The target is the mini-circle protein from Mycobacteriales.

Target sequence: MIDKELAAVLDANRTALIDSVARLTDVQSRSRLVPSLTTPIALVKHCAAAERVWFQRTVAGLAEAECDGYAAGDDRGWLVDPEQTLADVIAEYEAAADRSRHIAQGPDPADRFVHYRRGEVTFHWIGLHMIEELARHAGHADILVEQILAAPQ

Starting binder sequence: SDEREEELVAQIRQDAEGLARRVDNGEGDFDEIARSLNVLDRLVQQFIDDREDRAELAAMIQRVRNRQI

Modelled complex:
Amino acid sequence: MIDKELAAVLDANRTALIDSVARLTDVQSRSRLVPSLTTPIALVKHCAAAERVWFQRTVAGLAEAECDGYAAGDDRGWLVDPEQTLADVIAEYEAAADRSRHIAQGPDPADRFVHYRRGEVTFHWIGLHMIEELARHAGHADILVEQILAAPQ
Amino acid sequence: SDEREEELVAQIRQDAEGLARRVDNGEGDFDEIARSLNVLDRLVQQFIDDREDRAELAAMIQRVRNRQI
């Protein structure tokens, strides 16, 4: 089982990301404010992929194709189907996060797993990395949302 | 603006594209690629003055960084 303090901090950052972007309309969530592919809606899709890569692929051992959604690290993780709404993407993220919570109940902190690029890491390290991942992107979302909501209509 | 800057832009673009291919193919050590991206990012910030070139290269580097889940 992941450490209770780490789980709480991770959940706080999962909530921070979603609460930030949920303030936006669908159109606002696709706003292009930086030269990269980063948008509020893409940040949510990317974090869903990170949930799947680390918990479904790495901890649970599912093949990429067996995961319940996009579970890789390339540009496609930043491209959101034009027909999806922000609510659709948030729902996909929340489902991935819920599945992560269930998977996280099994391992001990010292158990080791192999990520397809990072190699061998402990379950404790995976918890720390997911906190880092969500906190960083929640911060990106906060700044983008602030800029979007401050812009004149 | 000058030929030297244009040559550096081309070199950085080529290197970023190479790192992207490595990441996409599951090749290379994660930390080594992250350090290489940081070097490229530093070169852009220090030596590239043209606004459009800076934006292009920064976006390329950031997109590769974003792929390293």
């Amino acid at each position: 089982m992941i450490d209770k303090e780490l789980a709480a901090v991770l959940d706080a950052n999962r909530t921070a990301l979603i609460d930030s972007v949920a303030r936006l309309t669908d159109v606002q969530s696709r706003s292009r404010l930086v030269p990269s592919l980063t948008t509020p809606i893409a940040l949510v899709k990317h974090c869903a992929a990170a949930e799947r890569v680390w918990f479904q692929r790495t901890v649970a051992g599912l093949a990429e194709a067996e995961c319940d959604g996009y579970a890789a690290g390339d540009d496609r993780g930043w491209l959101v189907d034009p027909e999806q709404t922000l609510a659709d993407v948030i729902a996909e993220y929340e489902a991935a996060a819920d599945r992560s919570r269930h998977i996280a109940q099994g391992p001990d902190p010292a158990d080791r797993f192999v990520h397809y690029r990072r190699g061998e890491v402990t379950f404790h390290w995976i918890g720390l990395h997911m906190i880092e991942e969500l906190a960083r992107h929640a911060g990106h979302a906060d700044i983008l949302v602030e800029q979007i909501l401050a812009a004149p209509q | 603006s000058d030929e030297r800057e244009e040559e550096l832009v081309a070199q950085i673009r080529q290197d970023a594209e190479g790192l992207a291919r490595r990441v996409d193919n599951g090749e290379g050590d994660f930390d080594e690629i992250a350090r290489s991206l940081n070097v490229l990012d530093r070169l852009v910030q220090q030596f590239i003055d043209d606004r459009e070139d800076r934006a292009e290269l920064a976006a390329m580097i950031q997109r590769v960084r974003n792929r390293q889940i």

All structures and binding effects described here are computed predictions, and none has been measured.

What happens when the binder takes F30Q and I69Q together? Predicted affinity falls. In the parent sequence, F30 on helix 2 rests against target R118, and the terminal I69 nestles among target H46, A49, A50, V53 and G73. Polar glutamine probably suits that largely nonpolar patch poorly, but the variant cannot be placed reliably, and neither mutation is tested alone.

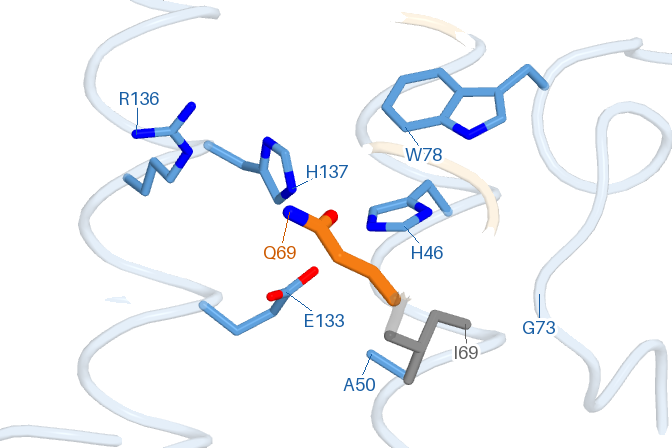
I69Q, with the variant laid onto the parent's pose, near target H46, A50, G73, W78 and R136 (old side chain gray, new one orange, target residues blue). Throughout, dashed lines are the polar contacts of just the one model drawn; only those that persist from model to model count as bonds in the text.

How does the pair A59Q and R63L fare? Computed binding goes down. Both positions lie on binder helix 3, where A59 touches target P35 and R63 touches target L37. Glutamine may crowd this target loop, although no dependable pose is available to show it.

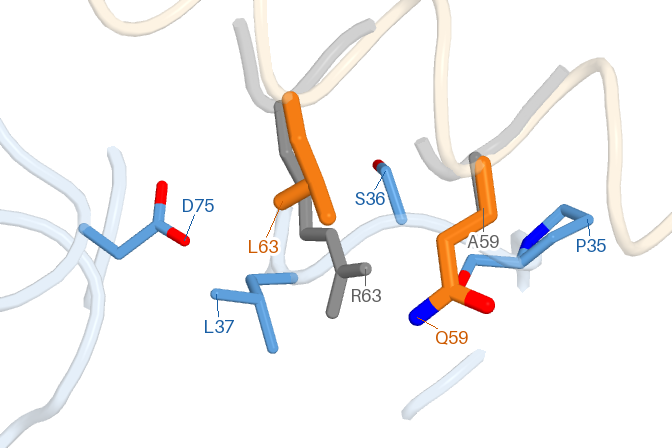
R63L and A59Q beside target P35, S36, L37 and D75.

What about A59R with R65I? This pair is predicted to be deleterious, and the variant's placement is uncertain. Binder R65 has no stable target contact to lose, while A59R puts a long, charged side chain where alanine meets target P35. Crowding is again plausible, but either mutation could be responsible.

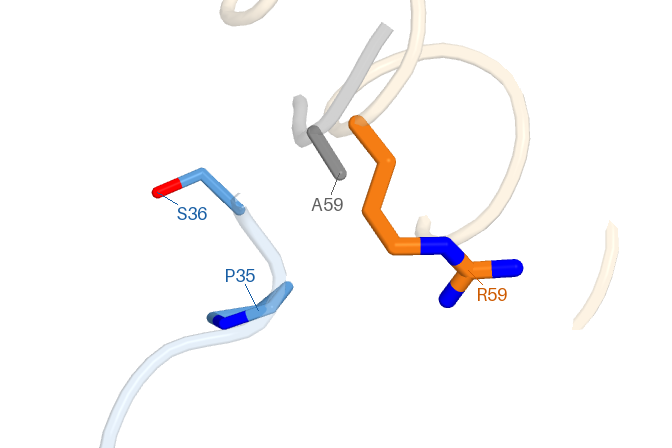
A59R beside target P35 and S36.

What do A55I and N66R do on helix 3? Predicted binding is reduced. Binder A55 originally lies against target P35, and binder N66 against target W78. Both replacements are larger and may fit less well, though the variant yields no trustworthy pose.

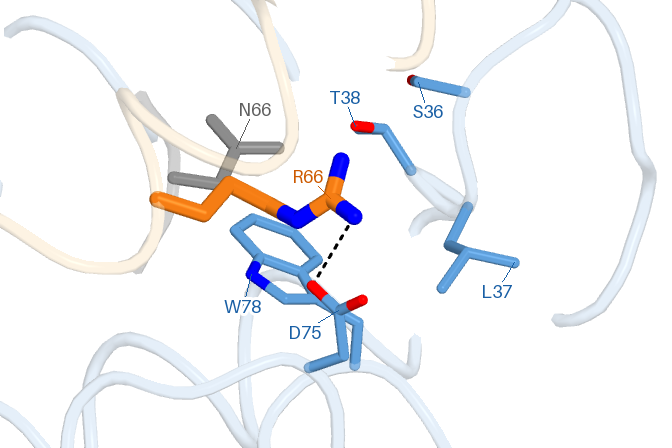
N66R near target S36, L37, T38, D75 and W78.

How does the binder respond to R4E and R63N? Predicted affinity rises, and this variant becomes the parent sequence. Position 4, on helix 1, makes no lasting target contact before or after. Where R63 only leans on target L37, N63 touches both S36 and L37 and hydrogen-bonds to the L37 backbone. Binder F30 also gains contact with target R117. A short amide suits an exposed loop backbone, making R63N the likelier contributor, although its effect is not isolated.

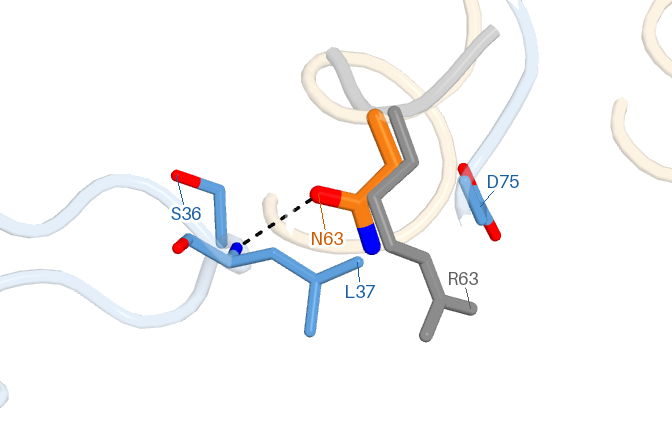
R63N beside target S36, L37 and D75.

What follows from G26T and N63L? Computed binding goes down sharply, and the variant has no reliable pose. Leucine's side chain cannot reproduce the hydrogen bond from N63 to the backbone of target L37. Binder G26 only grazes target R117, but its loop may depend on glycine's flexibility.

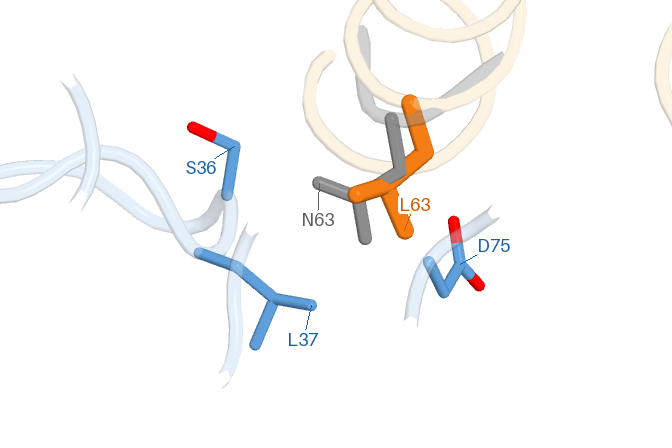
N63L beside target S36, L37 and D75.

And if N63L is paired with R67E? Predicted affinity falls steeply. In the parent sequence, R67 at the end of helix 3 lies against target G73 and D74 and forms a salt bridge with D75. The new pose is uncertain, but glutamate would be expected to repel those aspartates, while leucine gives up the N63 hydrogen bond.

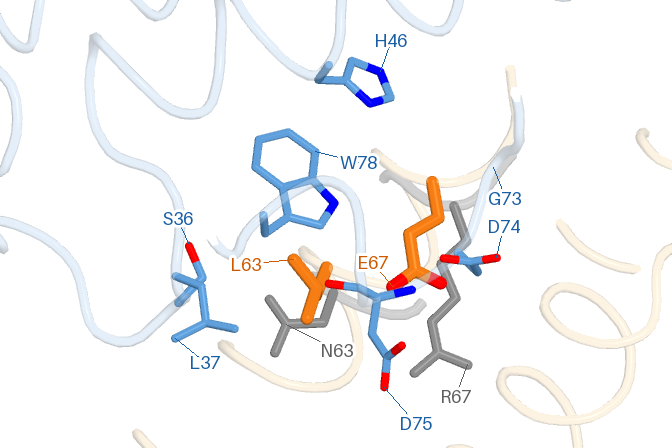
R67E and N63L near target S36, L37, G73, D74, D75 and W78.

What does R67N do alone? Predicted binding is greatly improved, and the mutation joins the parent sequence. N67 stays against target G73 and D74 and trades the salt bridge for hydrogen bonds to target D75 and W78. Neighboring binder N66 gains hydrogen bonds to target H46 and R136. These gains apparently outweigh binder F30 losing target R117 and binder D24 approaching the like-charged target D74. The shorter amide may let the helix end seat more closely.

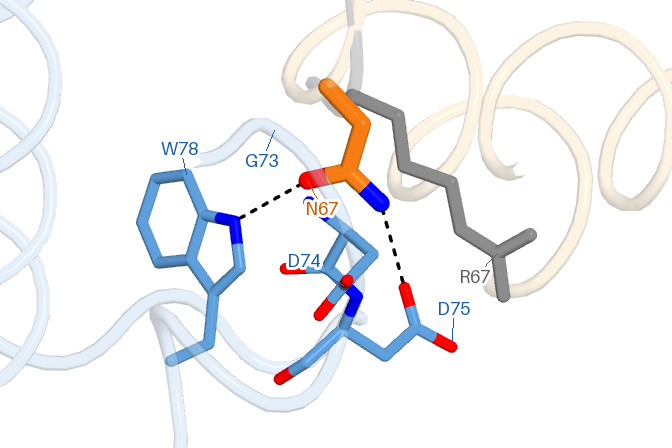
R67N beside target G73, D74, D75 and W78.

What is the effect of G26K with N66Q? The combination is predicted to be strongly deleterious. Binder K26 forms a salt bridge with target E64 and contacts Y116 and R117. Q66 keeps target W78 and reaches T38 and H137, but lacks the hydrogen bonds to H46 and R136, while binder I69 loses target V53 and W54. The new contacts may come at the cost of displacing the binder's C terminus.

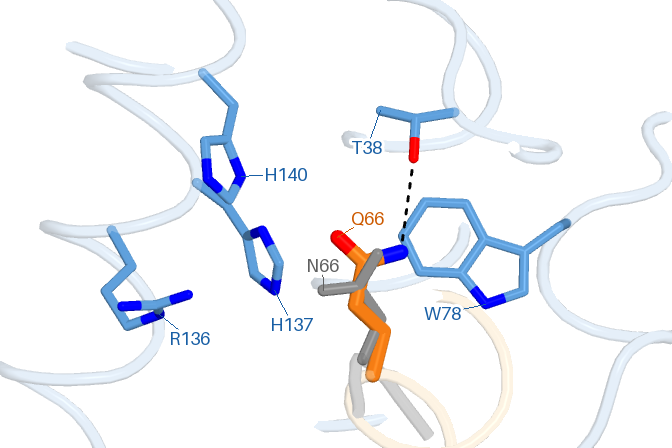
N66Q among target T38, W78, R136, H137 and H140.

How do the aromatic mutations F30W and A59Y perform? Computed binding goes far down. W30 extends from target R118 to H115 and R117, and Y59 retains target P35 and S36. However, binder A55 and Q62 lose their contacts with that same P35 and S36 loop, suggesting that added bulk levers helix 3 away.

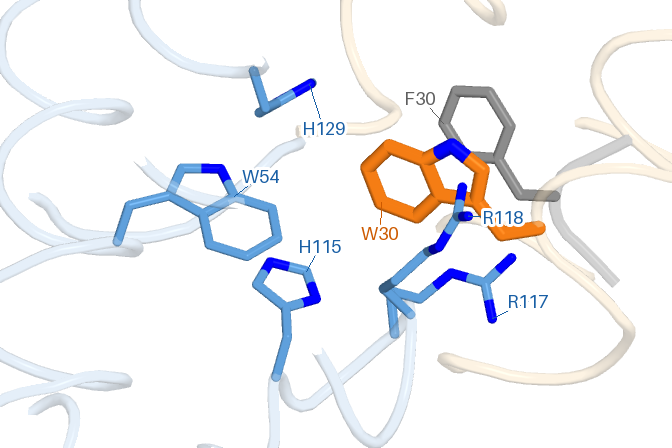
F30W near target W54, H115, R117, R118 and H129.

What comes of A59L and N67A? Predicted binding is much reduced. A67 makes a backbone hydrogen bond with target D74 but loses the bonds to D75 and W78. L59 still touches target P35 and S36, yet binder A55 and Q62 disengage, and N63 loses its bond to target L37. Both extra bulk and the missing amide could contribute.

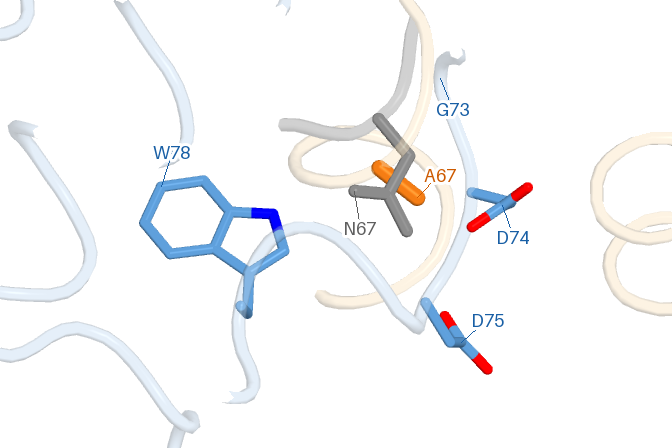
N67A beside target G73, D74, D75 and W78.

What does A20R do on helix 1? It is predicted to be neutral, so the parent sequence stays as it is. Alanine has no persistent target contact, and arginine merely brushes target D75, probably too lightly for their opposite charges to matter.

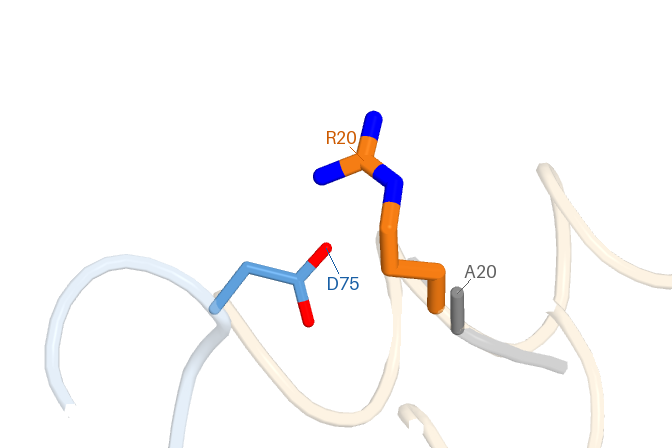
A20R with target D75.

How does a variant with F30S and N63L compare? Predicted affinity falls. S30 scarcely reaches target R118, against which phenylalanine rests. L63 touches target L37, D75 and W78 but makes no hydrogen bond to the L37 backbone. Binder E27 and G28 also lose backbone bonds to target R117, while binder V23 gains one. Leucine's broader contact apparently does not offset the combined losses.

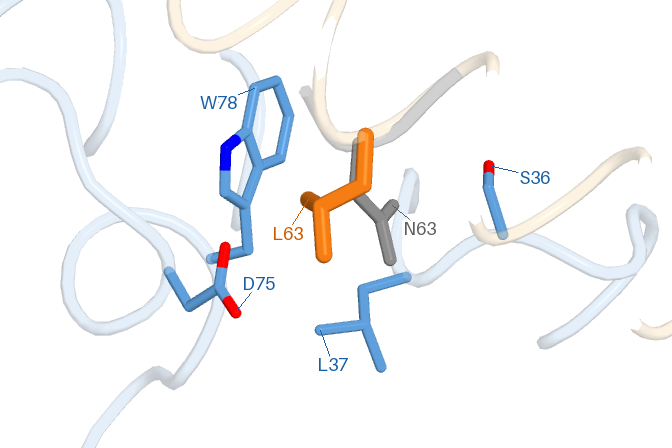
N63L near target S36, L37, D75 and W78.

What results from F47G and Q68L? Computed binding goes up, and both mutations are carried forward. In the binder's tail, Q68 hydrogen-bonds to target R117, whereas L68 bonds through its backbone to target R118. Target R117 exchanges its bonds with binder E27 and G28 for one with the N67 backbone and contact with F30. Position 47, on helix 2, has no steady partner on the target in either form. A rearranged tail may explain the gain, but an indirect effect of F47G cannot be excluded.

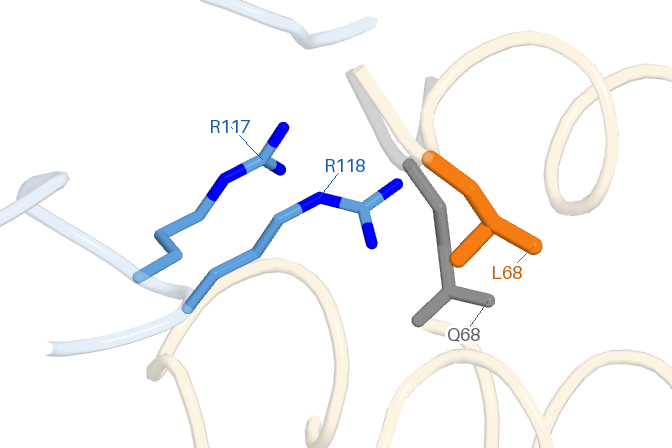
Q68L beside target R117 and R118.

What happens with A55L and N66D? Predicted affinity falls a long way. L55 retains target P35. D66 keeps target H46 and W78 and forms a salt bridge with R136, but loses the hydrogen bond to T38, while binder N63 slips off target S36. Aspartate lacks asparagine's side-chain hydrogen-bond donor and is costly to bury, which may matter, though these modest contact changes do not fully explain so large a drop.

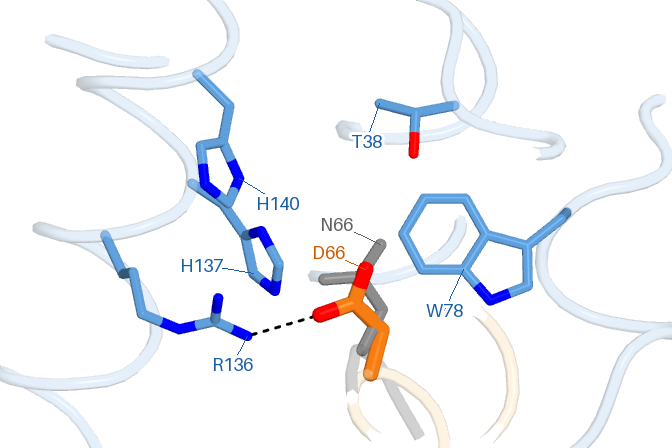
N66D among target T38, W78, R136, H137 and H140.

How does A20R fare alongside D41Q? Predicted binding is improved, and both mutations are kept. Neither position 20 nor position 41, on helix 2, contacts the target consistently before or after, and the only gain is binder A59 touching target S36. The contacts leave the result largely unexplained. Since A20R alone is neutral in an earlier parent sequence, D41Q or the combination may be responsible.

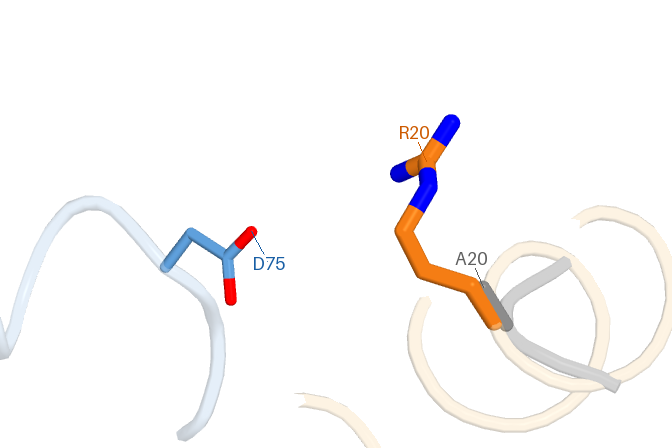
A20R, from the variant that also carries D41Q, with target D75.

This variant is the best overall. It carries R4E, A20R, D41Q, F47G, R63N, R67N and Q68L, its interface is modelled with confidence, and its predicted binding is far better than that of the starting design.

Final binder sequence: SDEEEEELVAQIRQDAEGLRRRVDNGEGDFDEIARSLNVLQRLVQQGIDDREDRAELAAMIQNVRNNLI

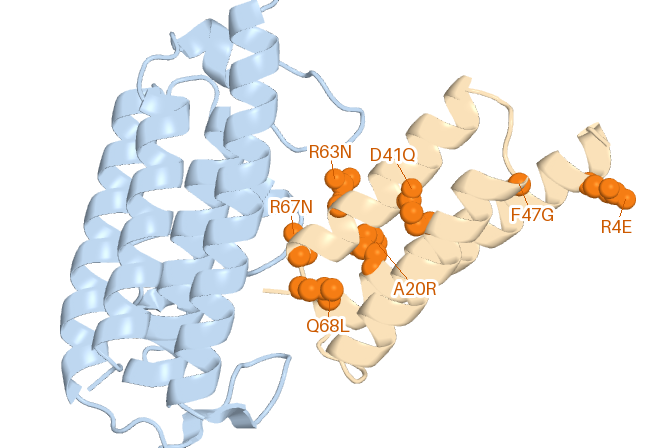
The whole final complex, with the target pale blue, the binder pale orange and side chains that differ from the start as orange spheres.

Against this target, the predictions favor an interface carried by helix 3 and the tail, with asparagine at binder positions 63, 66 and 67. N63 hydrogen-bonds to the backbone of target L37, N66 bonds to target T38 while resting on W78, and N67 bonds to target D75 and W78. Position 67 has the firmest evidence, because R67N is tested alone. The favored designs also keep alanine at 55 and 59 against target P35, phenylalanine at 30 against target R117 and R118, and a hydrophobic I69 against target A50, V53 and W54. The backbone of binder residues 67 to 69 supplies hydrogen bonds to target H115, R117 and R118.

The predictions disfavor variants with larger residues at binder positions 55 or 59, leucine at 63, glutamate or alanine at 67, glutamine at 69, or the tested replacements of G26, F30 and N66, although each of these warnings rests on paired mutations. Overall, they favor compact side chains and well-placed hydrogen bonds over extra bulk or salt bridges gained at the expense of existing contacts.